# Editing a minibinder against a TerD domain protein

The target was a TerD domain-containing protein, possibly a single domain of it. Its binding site comprised a pair of β-strands with hydrophobic residues beneath them, flanked by loops rich in acidic side chains.

Target sequence: MGLGWEPAYRGKDIDLDASVIAYGPQRNHIDSCYFGKLQIVNGAIRHHGDNLTGEGGGDDEVITVDLGRLPMDVTGLVFTVNSFSGQKFTEVAKAYCRLLDATTGEELVRFDLTGAEAQTGVIMAKLIRQFSGEWEMTAMGDFVKSRTVRGMVKPAAQAL

Starting binder, 82 residues: QNIGGIHREGPIDQVAIEAVVEEPEVYPGETPALAELRRALRRMRFRLRKMRYLLREQGETSPVVEATLAIVEAAEALVAAQ

The two are predicted to dock like this:
């Protein structure tokens, strides 16, 4: 009876959007994959949000990148997460983001977003095509004031 | 603050990024039925807000999306008041 259930900003209503931003050799923006553009780079980068929805799956955002299908002019990829709903990460009860090897299911990187920074965006990681043709992954954790991928494009390019 | 390079042995064919919000299945004082309703309403609100955002980027609005969003937000408030 005495349990008050009050609306509060902490741990409530956060909508996290994952995005992947593709860049060329001069840090030039090629395209961005997010909830408003579900396939880029001829389908090599795909957003599986609503298309993967089952019971309980609507709050998860997943984007896959087929590295072998990327044309050679794509040399940088930046992985970002935004609070689309506008809550800062300090207001989040429990949230995280991660990178996976999508073939094996292996977790490559994980960032705990709970109480992280008073910001609405994070540059999670980058992949840079090496001279050998291999991709080098760097975990980052750089926070940015942006609720959407649009505001991430410039800061992400500068991180390359 | 988590800065560093990650090196992995062997080739990676496909990478996935995932963002996840964790919450209790049932909050203190909440019935399982209300919890189910809460999650359904929240999912609907997030989808409606994304639709509204995309329309506004094109210079458009939808009275149906606006009205439905208002109804869903009101329903969320009622559920939270239980």
């Amino acid at each position: 009876m005495g349990l008050g259930w009050e609306p509060a900003y902490r741990g409530k209503d956060i909508d996290l959007d994952a995005s992947v931003i593709a860049y060329g050799p001069q840090r030039n923006h090629i395209d961005s994959c997010y909830f408003g553009k579900l396939q880029i780079v001829n389908g090599a980068i795909r957003h599986h949000g609503d298309n993967l929805t089952g019971e309980g799956g609507g709050d998860d955002e997943v984007i896959t990148v087929d590295l072998g299908r990327l044309p050679m002019d794509v040399t940088g990829l930046v992985f970002t997460v935004n609070s689309f709903s506008g809550q800062k990460f300090t207001e989040v009860a429990k949230a995280y983001c991660r990178l996976l090897d999508a073939t094996t299911g292996e977790e490559l990187v994980r960032f705990d977003l709970t109480g992280a920074e008073a910001q609405t965006g994070v540059i999670m990681a980058k992949l840079i095509r090496q001279f050998s043709g291999e991709w080098e992954m760097t975990a980052m954790g750089d926070f940015v004031k942006s609720r959407t991928v649009r505001g991430m494009v410039k800061p992400a390019a500068q991180a390359l | 603050q988590n800065i560093g390079g990650i090196h992995r042995e062997g080739p990676i064919d496909q990478v996935a990024i995932e963002a996840v919000v964790e919450e209790p299945e049932v909050y203190p004082g909440e019935t399982p039925a209300l919890a189910e309703l809460r999650r359904a309403l929240r999912r609907m609100r997030f989808r409606l807000r994304k639709m509204r955002y995309l329309l506004r980027e094109q210079g458009e609005t939808s009275p149906v999306v606006e009205a439905t969003l208002a109804i869903v937000e009101a329903a969320e408030a009622l559920v939270a008041a239980q």

In the starting model, the binder's second strand lay between the target strands running through I63 and R98, hydrogen-bonding to both backbones. Its first helix faced the target's D13, D15 and F35. All structures and outcomes here were predicted rather than measured, and real binding may differ. Each mutant was compared with its parent, the best design up to that point.

## Y27H and K50T

Binder Y27, in a loop, only grazed target G11, while K50, on the first helix, formed salt bridges with target D15, D17 and E61 and lay against F35. The mutant underperformed its parent in silico. H27 found no stable contact, and T50 kept only target F35. Removing a positive charge from an acidic pocket was the likely cost, although the edits were not separated.

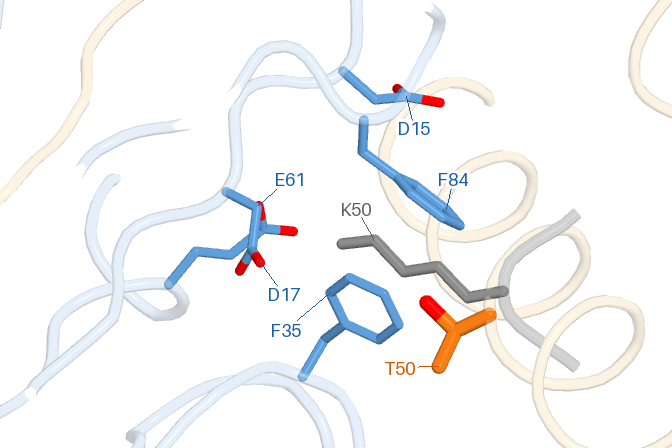
K50T beside target D15, D17, F35 and E61, with the old side chain gray, the new one orange and target residues blue. Dashes in these pictures mark polar contacts in a single prediction; the text follows the consensus of the predictions, so the two can differ.

## A19D and E22D

On the binder's second strand, A19 touched target L16 and V81 and paired its backbone with E61. Just beyond it, E22 rested on target K94 and Y96. In silico, the mutant was level with the parent. D19 lost target V81 and sat near the like charge of E61, and D22 lost Y96. Both kept their backbone hydrogen bonds, which may explain the tolerance.

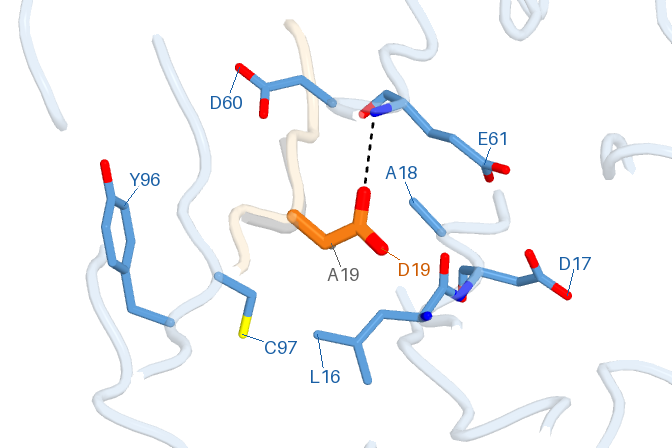
A19D with target L16, D60, E61 and Y96.

## I6T and Q14T

I6, on the binder's first strand, touched target A139, and Q14, on the second, lay against target T64 and A102. Predicted performance was essentially unchanged. T6 barely reached target M137 and T138, while T14 reproduced the glutamine's contacts, including its backbone bond to A102. Neither original side chain seemed critical.

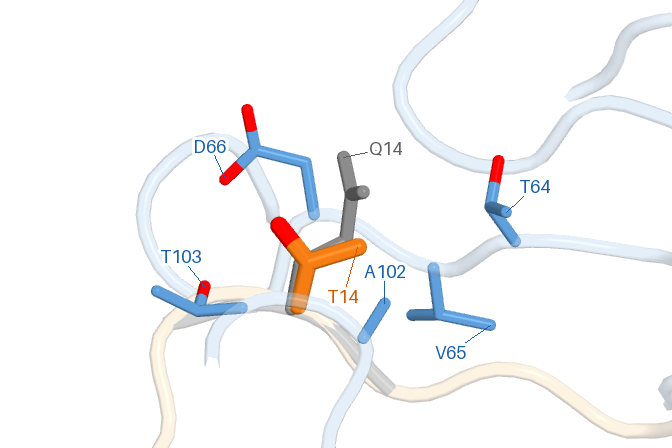
Q14T near target T64 and A102.

## F46L

F46, on the binder's first helix, covered target D13, I14 and D15. The leucine mutant matched the parent in silico. L46 touched only target D15, and binder R45 and R49 took over the salt bridge to that residue from K50. The ring appeared dispensable, perhaps because its charged neighbours could rearrange.

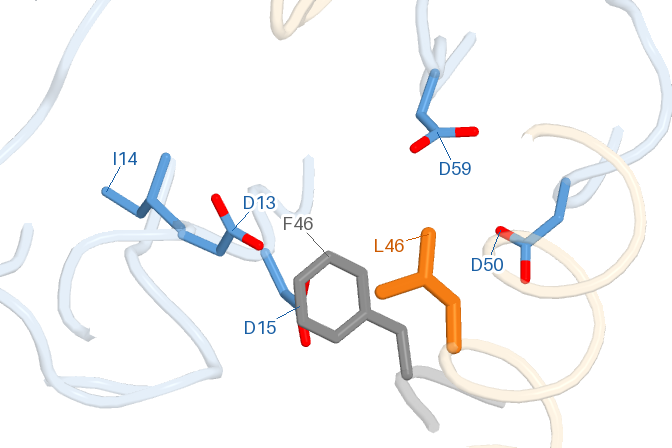
F46L facing target D13, I14 and D15.

## A40E and E76Q

Neither A40, on the binder's first helix, nor E76, on its second, had a steady contact with the target. The edits made no appreciable difference in silico. E40 stayed clear and Q76 just brushed target D13. Binder K50 lost its bridges to target D15 and D17, but R45 and R49 engaged D15, again suggesting an adaptable charge network.

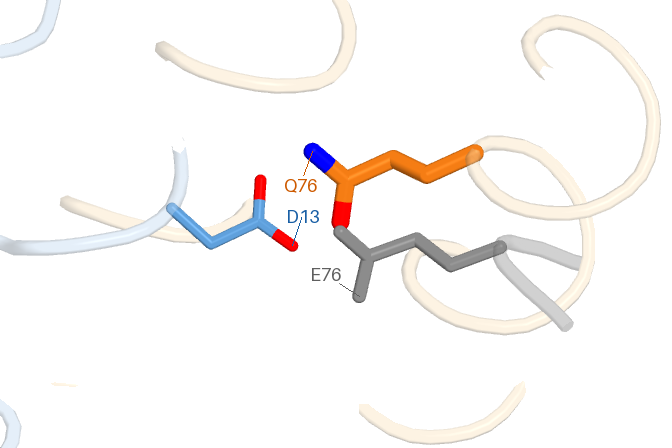
E76Q and target D13.

## E22D and L54F

Binder E22 lay on target K94 and Y96, and L54, on the first helix, sat against target F35 and G36. This pair underperformed in silico. Both replacements kept those partners, so the local contacts offered little explanation, though binder R42 lost its bridge to target D59. Since E22D had been tolerated alongside A19D, suspicion fell on the bulkier F54.

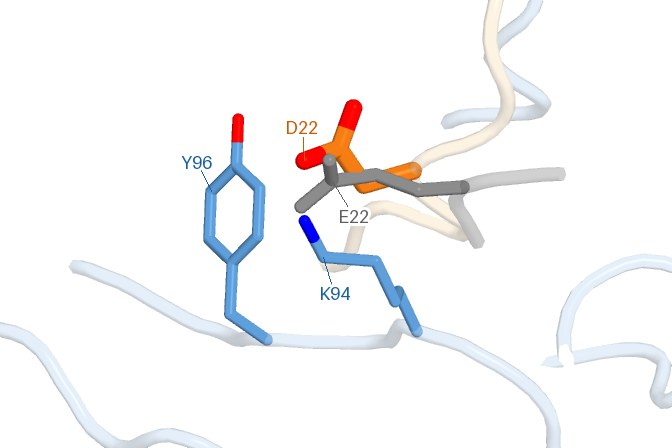
E22D alongside target K94 and Y96.

## A16E

A16, on the binder's second strand, contributed only backbone pairing with target L100. With glutamate there, the mutant performed about as well as the parent in silico. E16 kept the pairing and stretched across target V62, T64 and L100. There was apparently room for a flexible side chain, but little to gain from it.

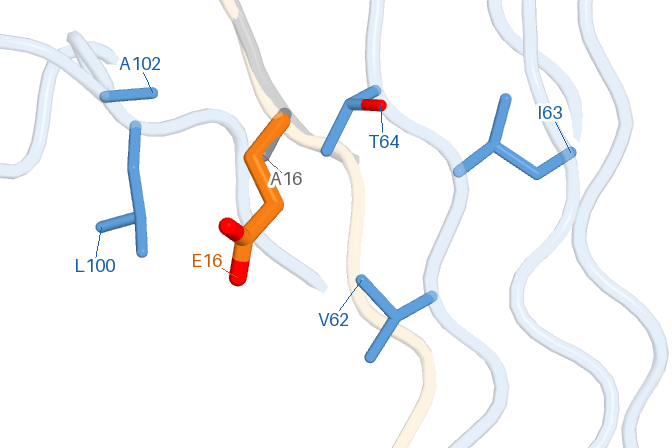
A16E over target V62, T64 and L100.

## A16W and A19H

These binder alanines paired with target L100 and E61, respectively, and A19 also touched target L16 and V81. In silico, the double mutant underperformed. W16 lay on target V62, L100 and A102, while H19 fitted among L16, D17, A18 and C97 and hydrogen-bonded to E61. Binder I12, V15 and V21 each lost a hydrophobic partner, so accommodating the rings may have disturbed the strand's seating. Neither edit could be blamed individually.

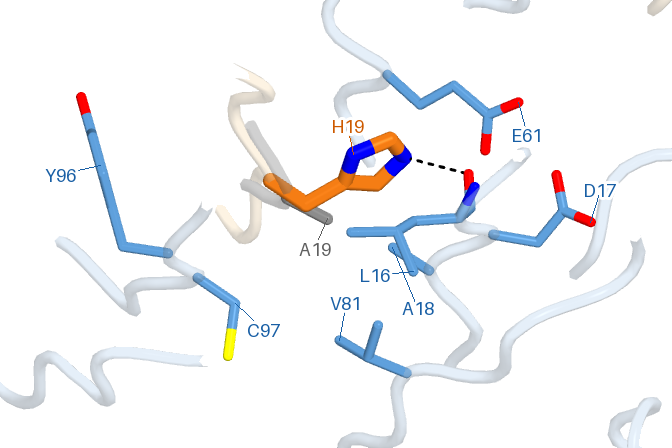
A19H among target L16, D17, A18, E61 and C97.

## F46W and L54Y

On the binder's first helix, F46 covered target D13, I14 and D15, and L54 met target F35 and G36. The parent outperformed this mutant in silico. W46 touched target D15 and hydrogen-bonded to E61, but Y54 had no steady contact. Losing the packing at target F35 and G36 was a plausible cause, although the tryptophan may have contributed.

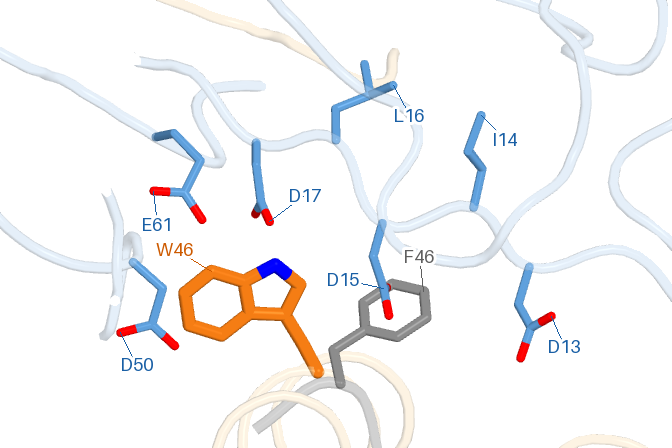
F46W near target D15 and E61.

## I17D and V20L

Binder I17 pointed from the second strand into a pocket of target A18, I63, F79 and M124. V20 lay on target D60 and Y96, and both residues made backbone bonds across the interface. The mutant underperformed by a wide margin in silico, and the binder adopted a different pose. D17 had no stable contact, and L20 now touched target I14. Burying a carboxylate in a hydrophobic pocket is costly, making I17D the likelier cause, though it was not tested alone.

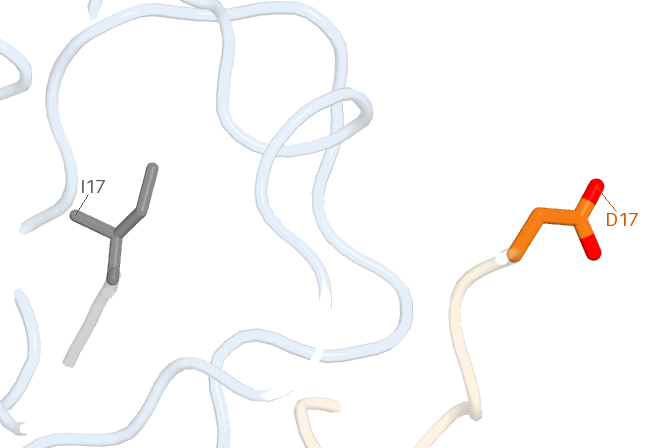
I17D, with the parent binder overlaid on the new pose and no target residue near enough to draw.

## E9L

E9, in the loop after the binder's first strand, made no steady contact with the target. The leucine mutant outperformed the parent in silico and became the new parent. L9 nestled against target L67, L108 and L127 and paired its backbone with W135. Binder G5 and H7 also gained backbone bonds, to target A139 and M137. A hydrophobic anchor probably suited this patch better than a charge did, letting the first strand pair with the target too.

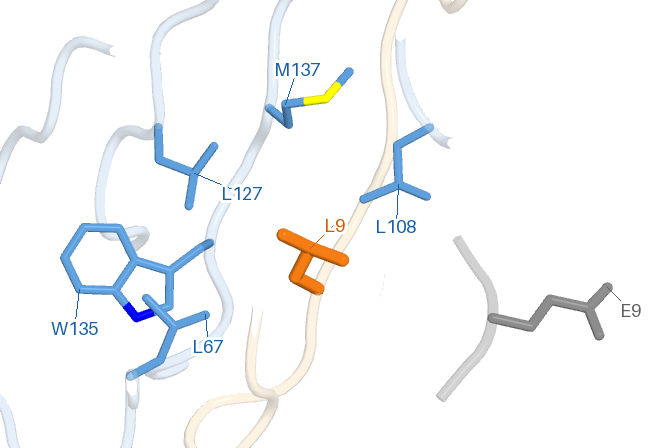
E9L with target L67, L108, L127 and W135, the parent binder overlaid on the new pose.

## K50R

In the new parent, binder K50 bridged to target D15 and E61 and lay against F35 and F84. Arginine left the in silico outcome much the same. R50 kept those contacts, added a bridge to target D17 and hydrogen-bonded to the L16 backbone. Either long, positive side chain seemed to serve this pocket.

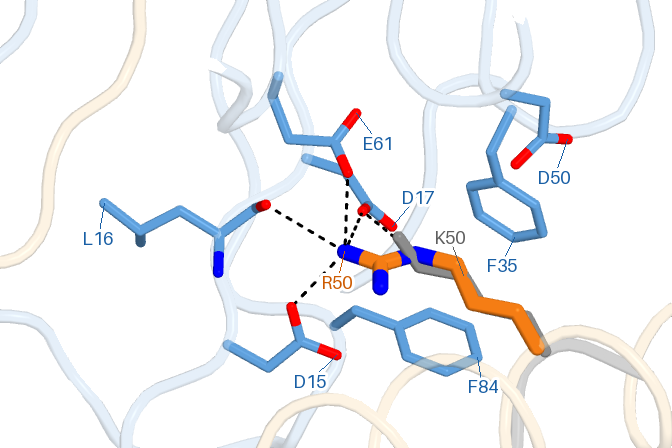
R50 replacing K50 among target D15, D17, F35 and E61.

## E18W and L54F

E18, on the binder's second strand, formed a salt bridge with target R98 and touched V62 and L100, while L54 met target F35 and G36. The mutant sharply underperformed in silico. W18 kept the packing and backbone pairing and reached target D60, but lost the bridge. F54 retained the leucine's partners. Bulk at either site may have been responsible, and L54F had already appeared in a poorer mutant, but the contacts did not explain so large a drop.

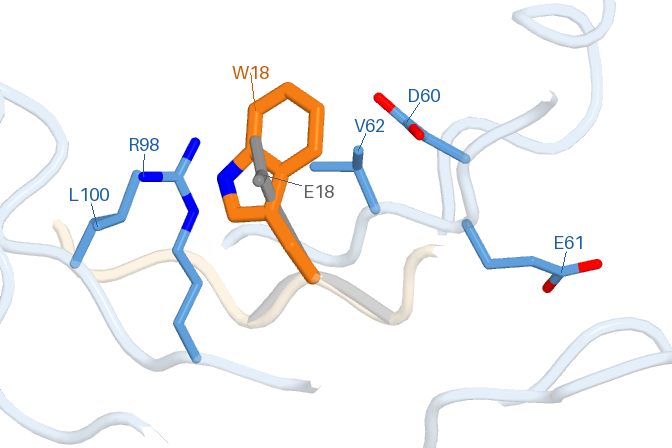
E18W beside target D60, V62, R98 and L100.

## E22W

Binder E22 rested on target K94 and Y96, with a backbone bond to K94. Tryptophan was about neutral in silico. W22 held on to target K94 and lost Y96. As with aspartate, the backbone bond survived and probably mattered more than the side chain.

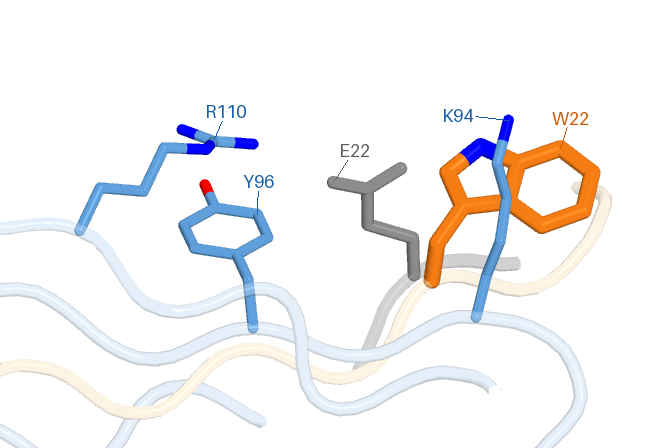
E22W next to target K94 and Y96.

## P11D and E23R

In the binder loops flanking the second strand, P11 touched target E134 and made a backbone bond with G68, while E23 only skimmed target K12. In silico, this mutant outperformed the parent, and both edits were carried forward. D11 had no steady contact. R23 bridged to target D13 and D59, hydrogen-bonded to the I14 backbone and lay along G57 and G58. Reversing the charge between acidic loops was the likelier benefit, but removing the proline may also have helped, since binder R8 and L9 gained contacts nearby.

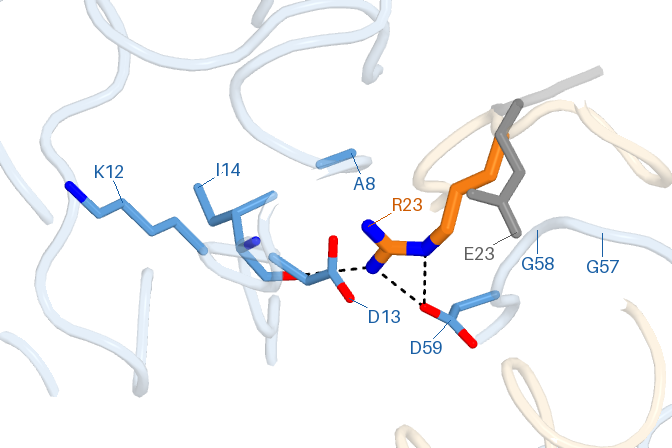
E23R with target D13, I14, G57, G58 and D59.

## V21A and Y53Q

V21, ending the binder's second strand, sat against target I14 and L16. Y53, on the first helix, lay on target F35, F84 and T148. The result was a large underperformance in silico. A21 lost target I14 and Q53 lost T148. Shrinking one hydrophobic side chain and taking another's ring away from the target phenylalanines probably weakened the predicted packing, in unknown proportions.

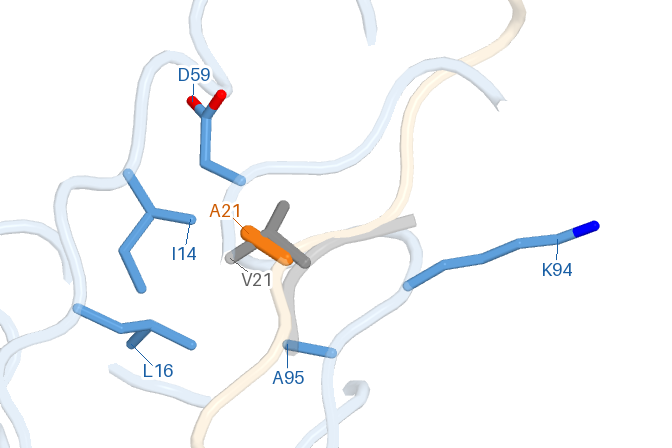
V21A near target I14, L16 and D59.

## D13R and E25R

Binder loop residue D13 made a backbone bond with target L67, and E25, in another loop, touched target G56. The mutant kept pace with the parent in silico. R13 preserved the backbone bond, and R25 lay along target G56 and G57, hydrogen-bonding to the former. Neither formed a salt bridge, which may be why the added positive charge achieved little.

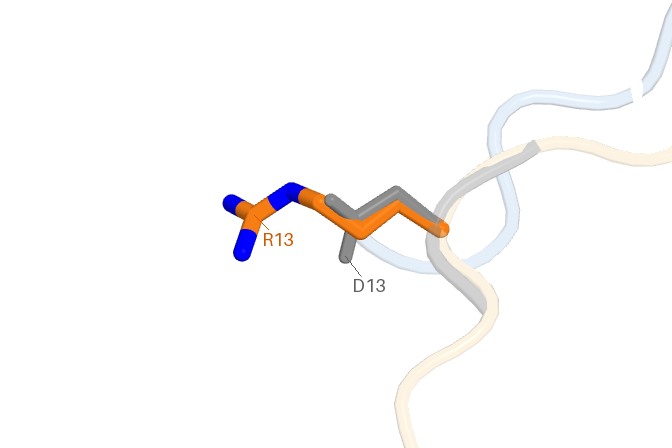
D13R, with no target residue close enough to draw.

## E18H and A19Y

Binder E18 bridged to target R98 but sat near the like charge of D60, and A19 touched target V81. In silico, mutant and parent were comparable. H18 hydrogen-bonded to target D60 and R98. Y19 spread across target L16, D17, A18 and C97 and hydrogen-bonded to E61. Both kept their backbone pairing. Neither a lost bridge at position 18 nor a ring at 19 was therefore necessarily harmful, which pointed tentatively to the tryptophans or L54F in the earlier mutants.

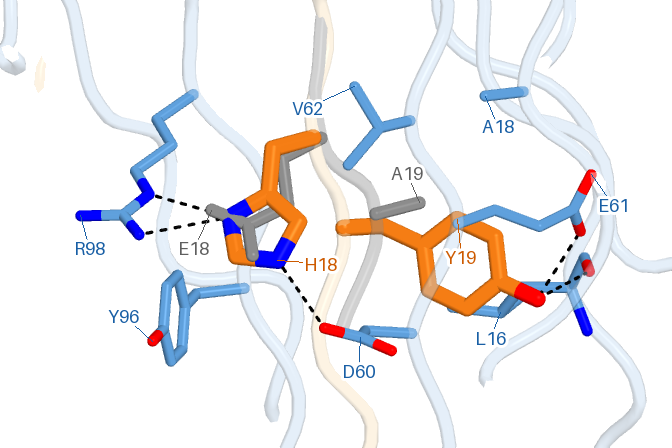
E18H and A19Y with target L16, D60, E61 and R98.

## The final design and what the target favors

The best design carried E9L, P11D and E23R. It far outperformed the starting binder in silico, and its interface was predicted with confidence.

Final sequence: QNIGGIHRLGDIDQVAIEAVVERPEVYPGETPALAELRRALRRMRFRLRKMRYLLREQGETSPVVEATLAIVEAAEALVAAQ

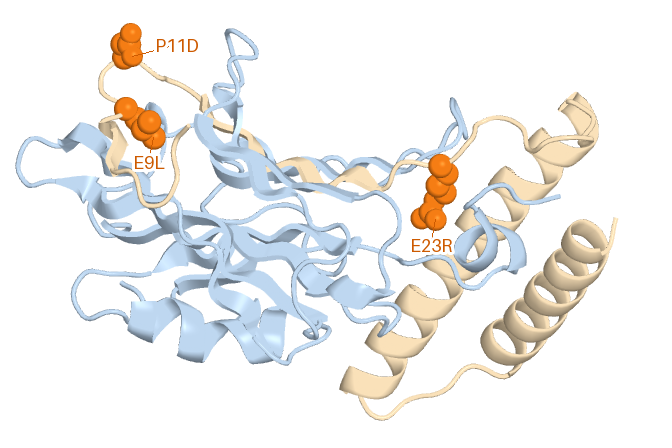
The final complex, with the target pale blue, the binder pale orange and side chains that differ from the start as orange spheres.

The predictions favored a binder that completes the target's β-sheet and anchors its strands with hydrophobic side chains. Binder V15, I17 and V21 filled that role on the second strand. Leucine at position 9, which ended up against target L127, W135 and M137, was the only improvement traced to a single edit. On the helix, the models favored keeping binder Y53 and L54 against target F35.

Positive charge was favored where it could reach target carboxylates: lysine or arginine at binder position 50, and probably arginine at 23. Binder positions 13, 14 and 22 tolerated substitution with their backbone bonds intact, and extra contacts at 16 or 19 brought no predicted gain.

The changes to avoid, all inferred from paired edits, were a charge at binder position 17, loss of the charge at 50, trimming 21 and 53 together, aromatic rings at 54, and possibly tryptophan at 16 or 18.